Interviewer: The target is an OmpA family protein from Olivibacter sp. SDN3, possibly a single domain of it: MVNELLSDDAIVKLGGHADSIGPYVYNWHLSKSRADEVKSYLVSKGVDETRISSTEFGNTQPIASNETAEGRQKNRRVEIEVVE

The starting minibinder is: QKKKTFTLRVNEELMTEKVTKFIAKIIKRTLKLMDQGKEVEETPPPIDPNYTEEEAIEILERMLKELEKQ

Designer: All structures and binding changes here are computed predictions, with nothing measured in the lab.

Interviewer: The first variant takes binder lysine 3 to arginine, phenylalanine 6 to threonine and methionine 15 to isoleucine. What happens?

Designer: The calculation strongly disfavors it, so the starting design remains the parent. Binder Phe6 and Met15 originally rest on target Val82 and Val78, but the variant has no reliable pose to show what goes wrong.

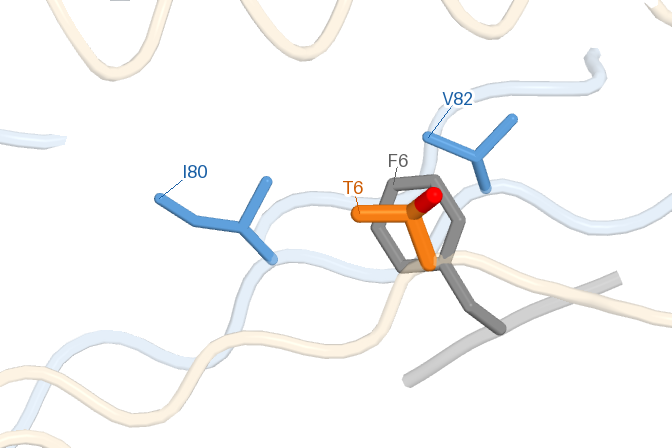
Phenylalanine 6 to threonine near target Ile80 and Val82, with the old side chain gray, the new one orange and target residues blue. Dashes in these pictures mark polar contacts in a single prediction; only those that persist from model to model count as bonds in the text.

Interviewer: What about lysine 3 to arginine, leucine 8 to isoleucine, glutamate 12 to aspartate and aspartate 35 to tryptophan?

Designer: That is disfavored. Binder Ile8 keeps its backbone hydrogen bond to target Ile80 but loses the side-chain packing. The shorter Asp12 gives up a salt bridge to target Arg76, and the uncharged Trp35 one to target Arg51.

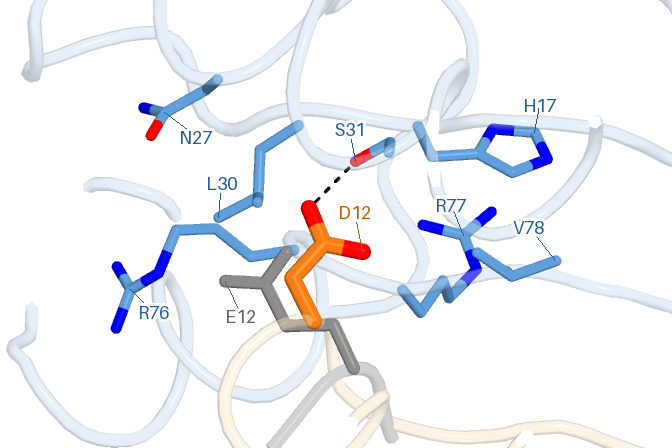
Glutamate 12 to aspartate beside target Ser31, Arg76 and Arg77.

Interviewer: Phenylalanine 6 to tyrosine with leucine 31 to histidine?

Designer: Strongly disfavored, with no dependable placement. The parent's Leu31 lies against target Val12 and Val47, a greasy patch that may suit polar histidine poorly.

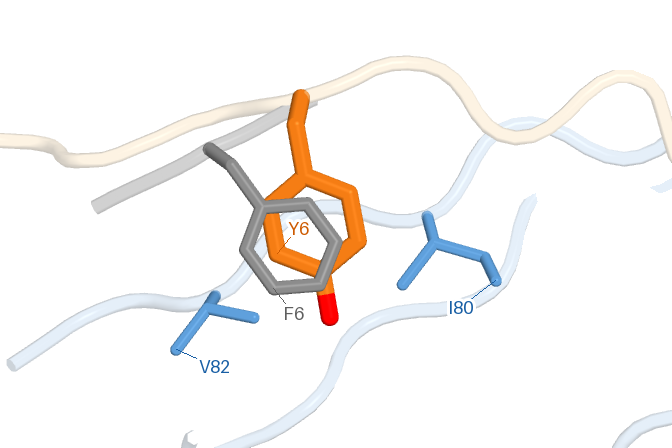
Phenylalanine 6 to tyrosine near target Ile80 and Val82.

Interviewer: And glutamate 13 to isoleucine with proline 49 to methionine?

Designer: The calculation is indifferent, and the parent stays. Binder Ile13 cannot keep the bonds to target Gln73 and Arg76, while Met49 holds target Gln73 but releases Lys74. These loop contacts seem negotiable.

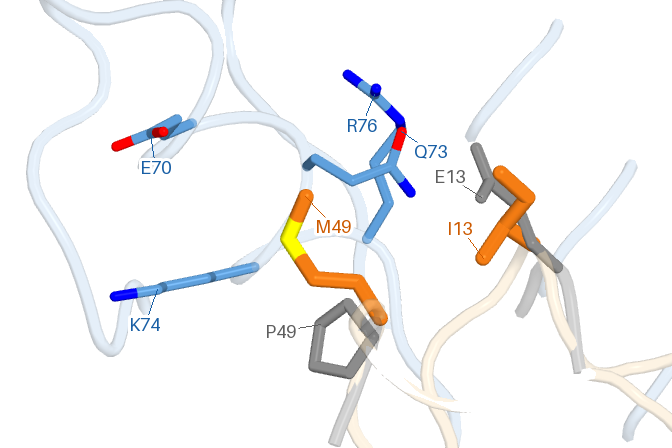
Proline 49 to methionine and glutamate 13 to isoleucine near target Gln73, Lys74 and Arg76.

Interviewer: Suppose phenylalanine 6 goes to alanine, methionine 15 to leucine, isoleucine 27 to phenylalanine and proline 49 to aspartate.

Designer: The combination is heavily disfavored and has no trustworthy pose. Binder Ile27 nestles among target Val12, Leu42 and Ile80, where a ring might be too bulky, though any of the mutations could be responsible.

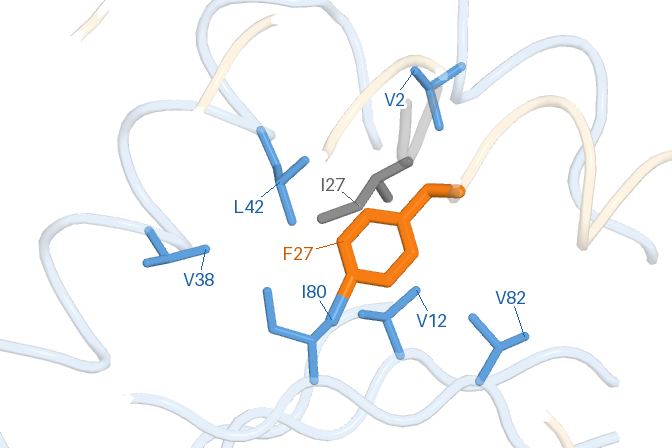
Isoleucine 27 to phenylalanine among target Val12, Leu42 and Ile80.

Interviewer: How do lysine 4 to serine and leucine 31 to methionine fare?

Designer: The calculation favors them, and this variant becomes the parent. Binder Ser4 gives up the salt bridge to target Glu81. On the helix, Met31 retains target Val12 and Val47 and adds Ala10 and Arg51. Its longer, flexible chain plausibly covers that patch better, although the mutations are not separated.

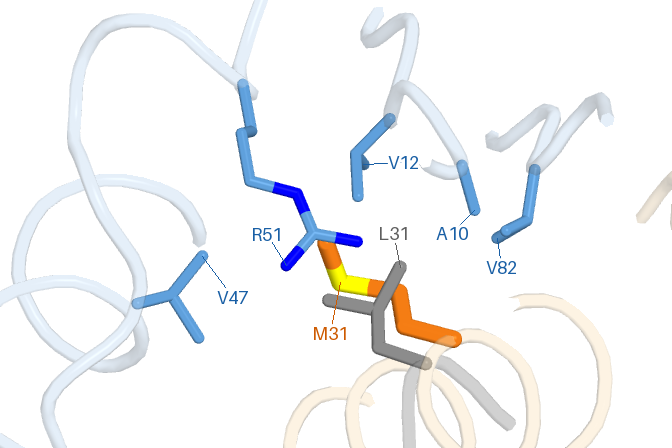
Leucine 31 to methionine among target Ala10, Val12, Val47 and Arg51.

Interviewer: Lysine 21 to aspartate with phenylalanine 22 to alanine?

Designer: This pair is disfavored. Binder position 21 trades packing on target Tyr41 for a salt bridge to Lys45, and position 22 has no steady contact either way. Farther off, binder Asn11 loses its bond to the backbone of target Arg76.

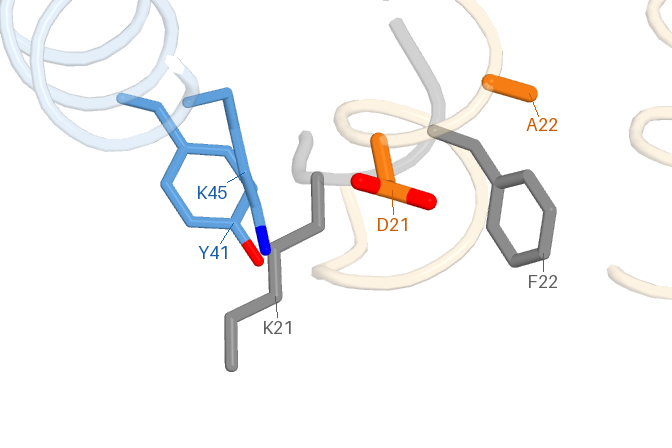
Lysine 21 to aspartate and phenylalanine 22 to alanine, with target Tyr41 and Lys45.

Interviewer: What if lysine 21 to aspartate comes with lysine 3 to serine, threonine 5 to serine and isoleucine 47 to leucine?

Designer: Also disfavored. Binder Ser5 gains hydrogen bonding to target Val82, Ser3 leaves target Glu84, and Leu47 stays clear of the interface. Asp21 makes the same trade as before, so it is a suspect, though never changed alone.

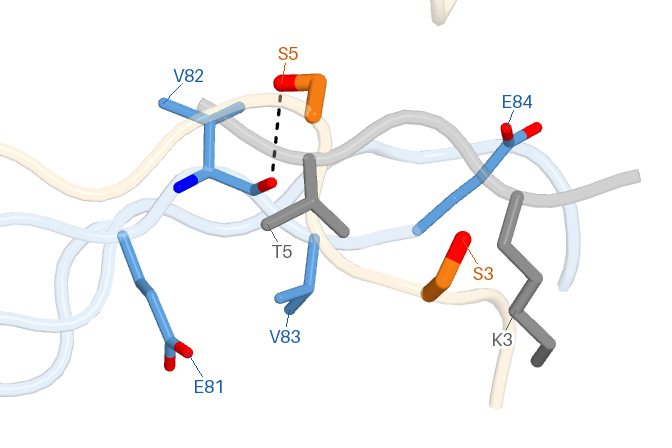
Threonine 5 to serine and lysine 3 to serine along target Glu81 to Glu84.

Interviewer: Now take glutamate 12 to methionine, glutamate 13 to lysine, isoleucine 27 to threonine and proline 49 to glutamate.

Designer: The result is neutral, so none is kept. Binder Met12 spreads onto target Ser31, Arg34 and Arg77, and Glu49 pairs with target Lys74, though near the like-charged Glu70. Lys13 loses the bridge to target Arg76, and Thr27 loses target Ile80. Gains and losses may cancel.

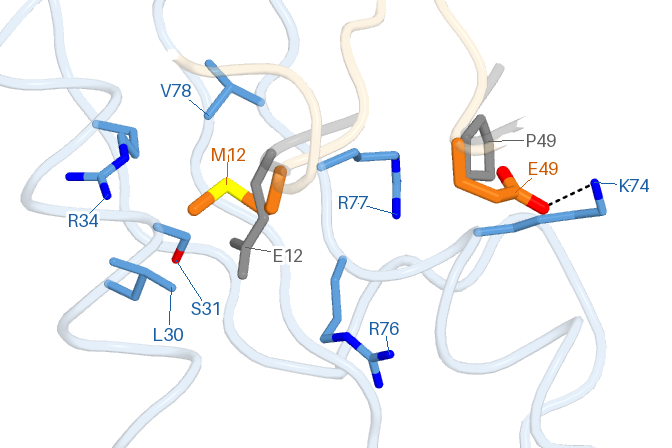
Glutamate 12 to methionine and proline 49 to glutamate near target Arg34, Lys74 and Arg76.

Interviewer: Threonine 7 to proline and asparagine 11 to tyrosine?

Designer: They are strongly disfavored, with no credible pose. Both lie in the binder's strand, where Thr7 only grazes the target and Asn11 bonds to the backbone of target Gln73 and Arg76. Tyrosine may be unable to replace those bonds.

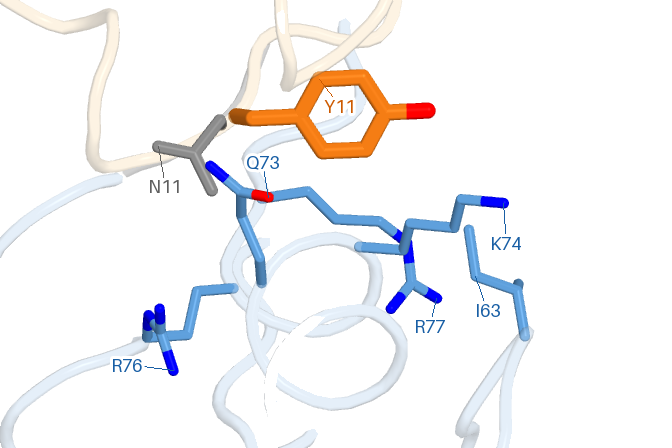
Asparagine 11 to tyrosine near target Gln73, Lys74, Arg76 and Arg77.

Interviewer: And asparagine 11 to tyrosine with threonine 5 to serine, threonine 20 to leucine and threonine 30 to alanine?

Designer: This set is favored and becomes the parent. Binder Tyr11 swaps those bonds for packing on target Lys74 and Arg77, whose long side chains suit a ring. Position 20 shifts from target Val38 to Tyr41, Ala30 leaves target Val82, and Ser5 still makes only light contact. Binder Glu12 also gains a bridge to target Arg34. The credit is shared, but tyrosine is evidently acceptable in this company.

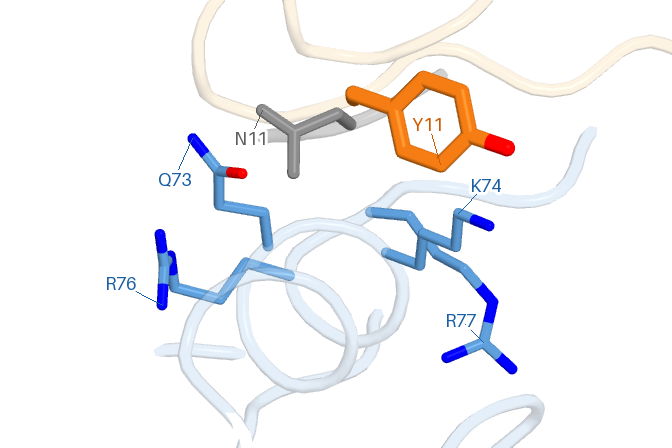
Asparagine 11 to tyrosine beside target Lys74 and Arg77.

Interviewer: What of phenylalanine 6 to histidine and lysine 28 to leucine?

Designer: The calculation disfavors them. Binder His6 keeps the backbone bond to target Val82 without packing on it. Leu28 touches target Lys45 and Val47, but has no amine to bond to the backbone of Lys45.

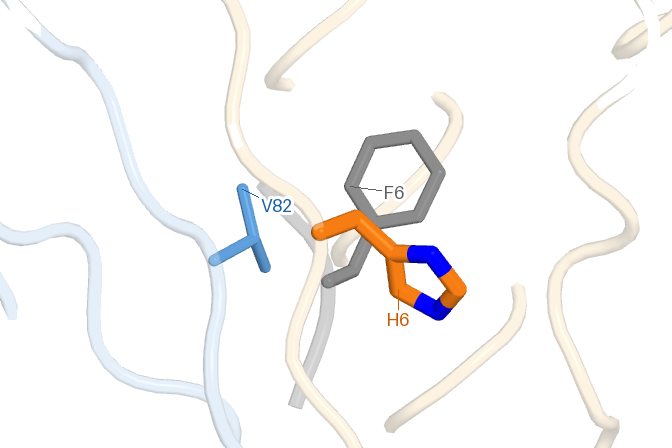
Phenylalanine 6 to histidine beside target Val82.

Interviewer: Phenylalanine 6 to valine, threonine 7 to proline and isoleucine 27 to valine?

Designer: Favored, and all carry into the new parent. Binder Val6 keeps the backbone bond to target Val82, and valine generally suits strands. Val27 exchanges target Ile80 for Val12, while Ala30 now reaches target Val82, so smaller side chains may let the helix settle. Pro7 only brushes the target. It now coexists with Tyr11, and the contacts do not explain their earlier result.

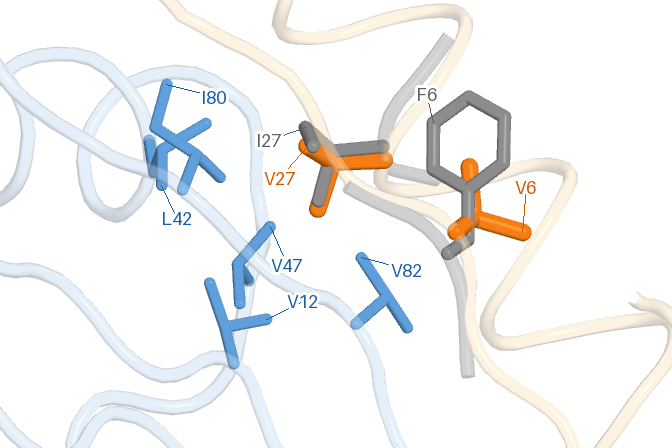
Isoleucine 27 to valine and phenylalanine 6 to valine near target Val12, Leu42 and Val82.

Interviewer: How about valine 6 to serine, glutamate 13 to asparagine and proline 49 to histidine?

Designer: That variant is sharply disfavored. Binder His49 gains a bond to target Glu70, but Asn13 loses those to target Gln73 and Arg76. Ser6 lets go of target Val82, and Leu8 stops packing on target Ile80. Since positions 13 and 49 tolerate other changes, I suspect a loosened strand.

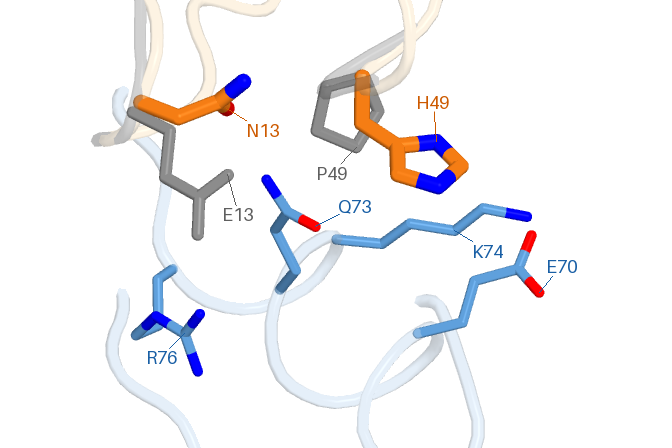
Proline 49 to histidine and glutamate 13 to asparagine near target Glu70, Gln73 and Arg76.

Interviewer: Serine 4 to leucine, arginine 9 to lysine and methionine 34 to phenylalanine?

Designer: Disfavored, with contact shrinking at each site. Binder Leu4 leaves target Glu84. Lys9, despite its charge, loses the bridge to target Glu79 and the packing on Arg77. The stiffer Phe34 keeps target Ala10 and Val82 but misses Val83 and Glu84.

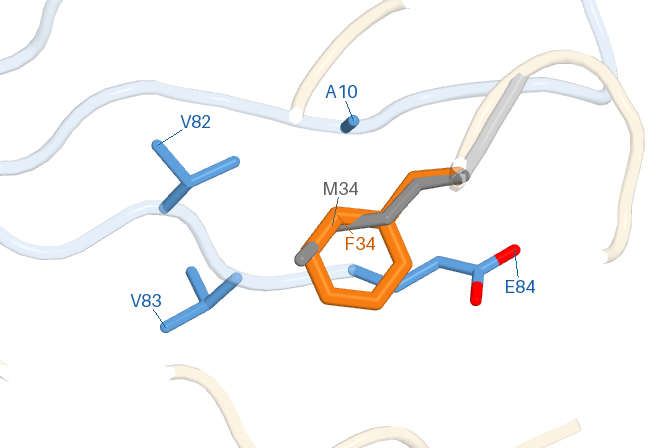
Methionine 34 to phenylalanine near target Ala10, Val82, Val83 and Glu84.

Interviewer: Consider valine 6 to leucine, arginine 9 to aspartate, methionine 31 to valine and proline 49 to glutamine.

Designer: The calculation strongly disfavors this and gives no convincing pose. Binder Asp9 would put a negative charge by target Glu79, and Val31 may be too short to cover methionine's patch.

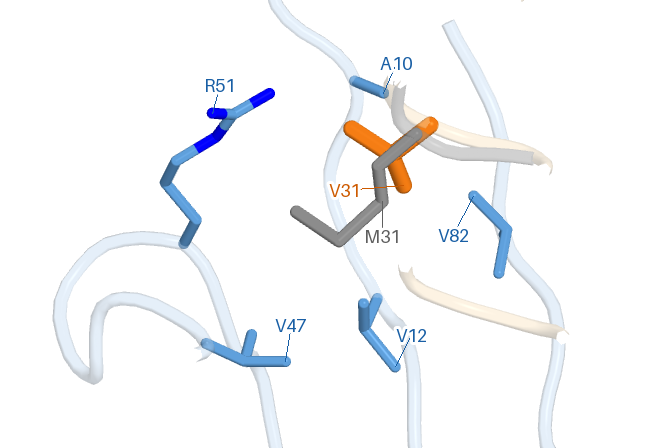
Methionine 31 to valine, overlaid on the parent's pose, near target Ala10, Val12, Val47 and Arg51.

Interviewer: Glutamate 12 to glutamine with leucine 20 to asparagine?

Designer: They are heavily disfavored. Binder Gln12 reduces the salt bridge with target Arg34 to a hydrogen bond, and Asn20 offers target Tyr41 a more polar surface. Binder Leu8 also loses its packing on target Ile80. Charge alone is an incomplete explanation, since uncharged Met12 appears in a neutral variant.

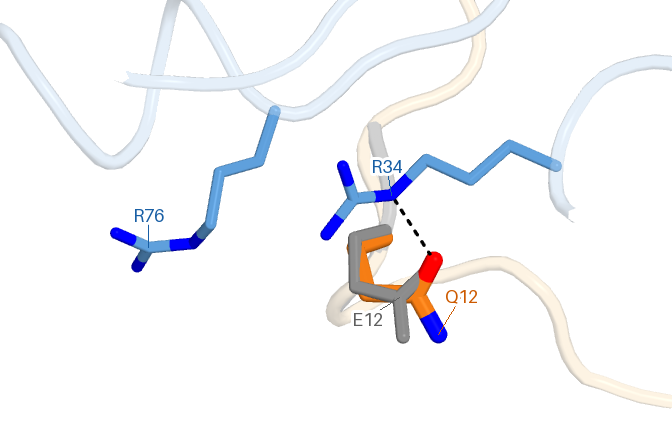
Glutamate 12 to glutamine beside target Arg34 and Arg76.

Interviewer: Leucine 8 to histidine, arginine 9 to lysine, tyrosine 11 to tryptophan and glutamate 13 to aspartate?

Designer: Strongly disfavored, and the binder's position is uncertain. Much of the strand changes at once, and polar His8 may be a poor partner for target Ile80.

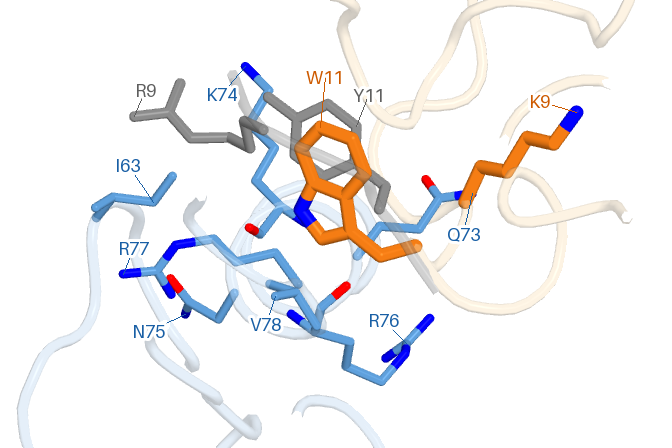
Arginine 9 to lysine and tyrosine 11 to tryptophan, overlaid on the parent's pose, near target Ile63, Lys74 and Arg77.

Interviewer: And valine 6 to phenylalanine, methionine 15 to leucine and methionine 31 to leucine?

Designer: This is disfavored. Binder Phe6 keeps its backbone bond, while Leu15 only skims target Glu37. Leu31 gains target Ile11 and Val82 but leaves Val47 and Arg51, and Asp35 loses its bond to the backbone of target Ala10. That fits a preference for methionine at 31 without proving it.

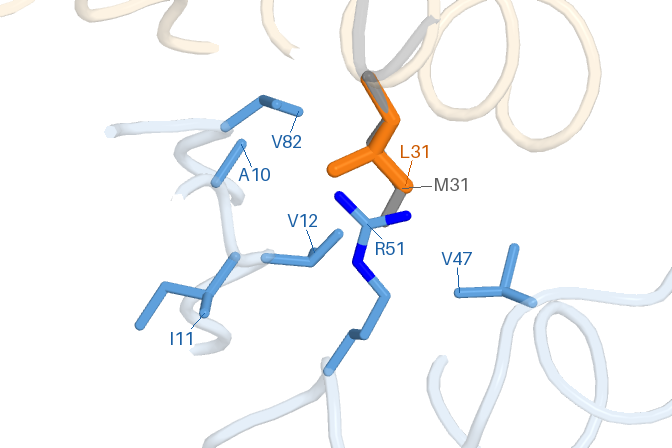
Methionine 31 to leucine among target Ala10, Val12, Val47, Arg51 and Val82.

Interviewer: Which design comes out best?

Designer: The current parent, which the calculation favors far above the start, with a confidently predicted interface. It carries Ser4, Ser5, Val6, Pro7, Tyr11, Leu20, Val27, Ala30 and Met31: QKKSSVPLRVYEELMTEKVLKFIAKIVKRAMKLMDQGKEVEETPPPIDPNYTEEEAIEILERMLKELEKQ

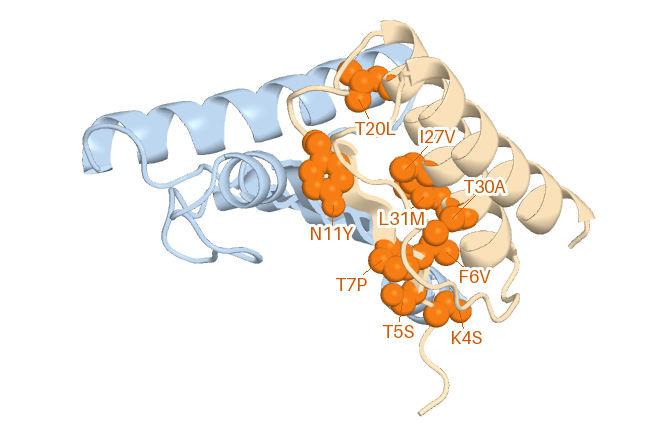
The final complex, with the target pale blue, the binder pale orange and side chains that differ from the start as orange spheres.

Interviewer: So what does this target want from a binder?

Designer: The predictions favor a strand whose positions 6, 8 and 10 pair through the backbone with target Val82, Ile80 and Val78, with valine at 6 and leucine at 8. Alongside, they favor binder Arg9 facing target Glu79, Tyr11 against target Lys74 and Arg77, and Glu12 by target Arg34 and Arg76.

On the helix, they favor nonpolar side chains: Leu20 on target Tyr41, a compact Val27 by target Val12 and Leu42, and flexible methionines at 31 and 34 around target Ala10. Binder Lys28 and Asp35 add polar links to target Lys45 and Arg51.

They lean against polar residues at binder positions 6, 8 and 31, replacing Arg9, and aspartate at 21. Because every variant combines mutations, these preferences are inferences.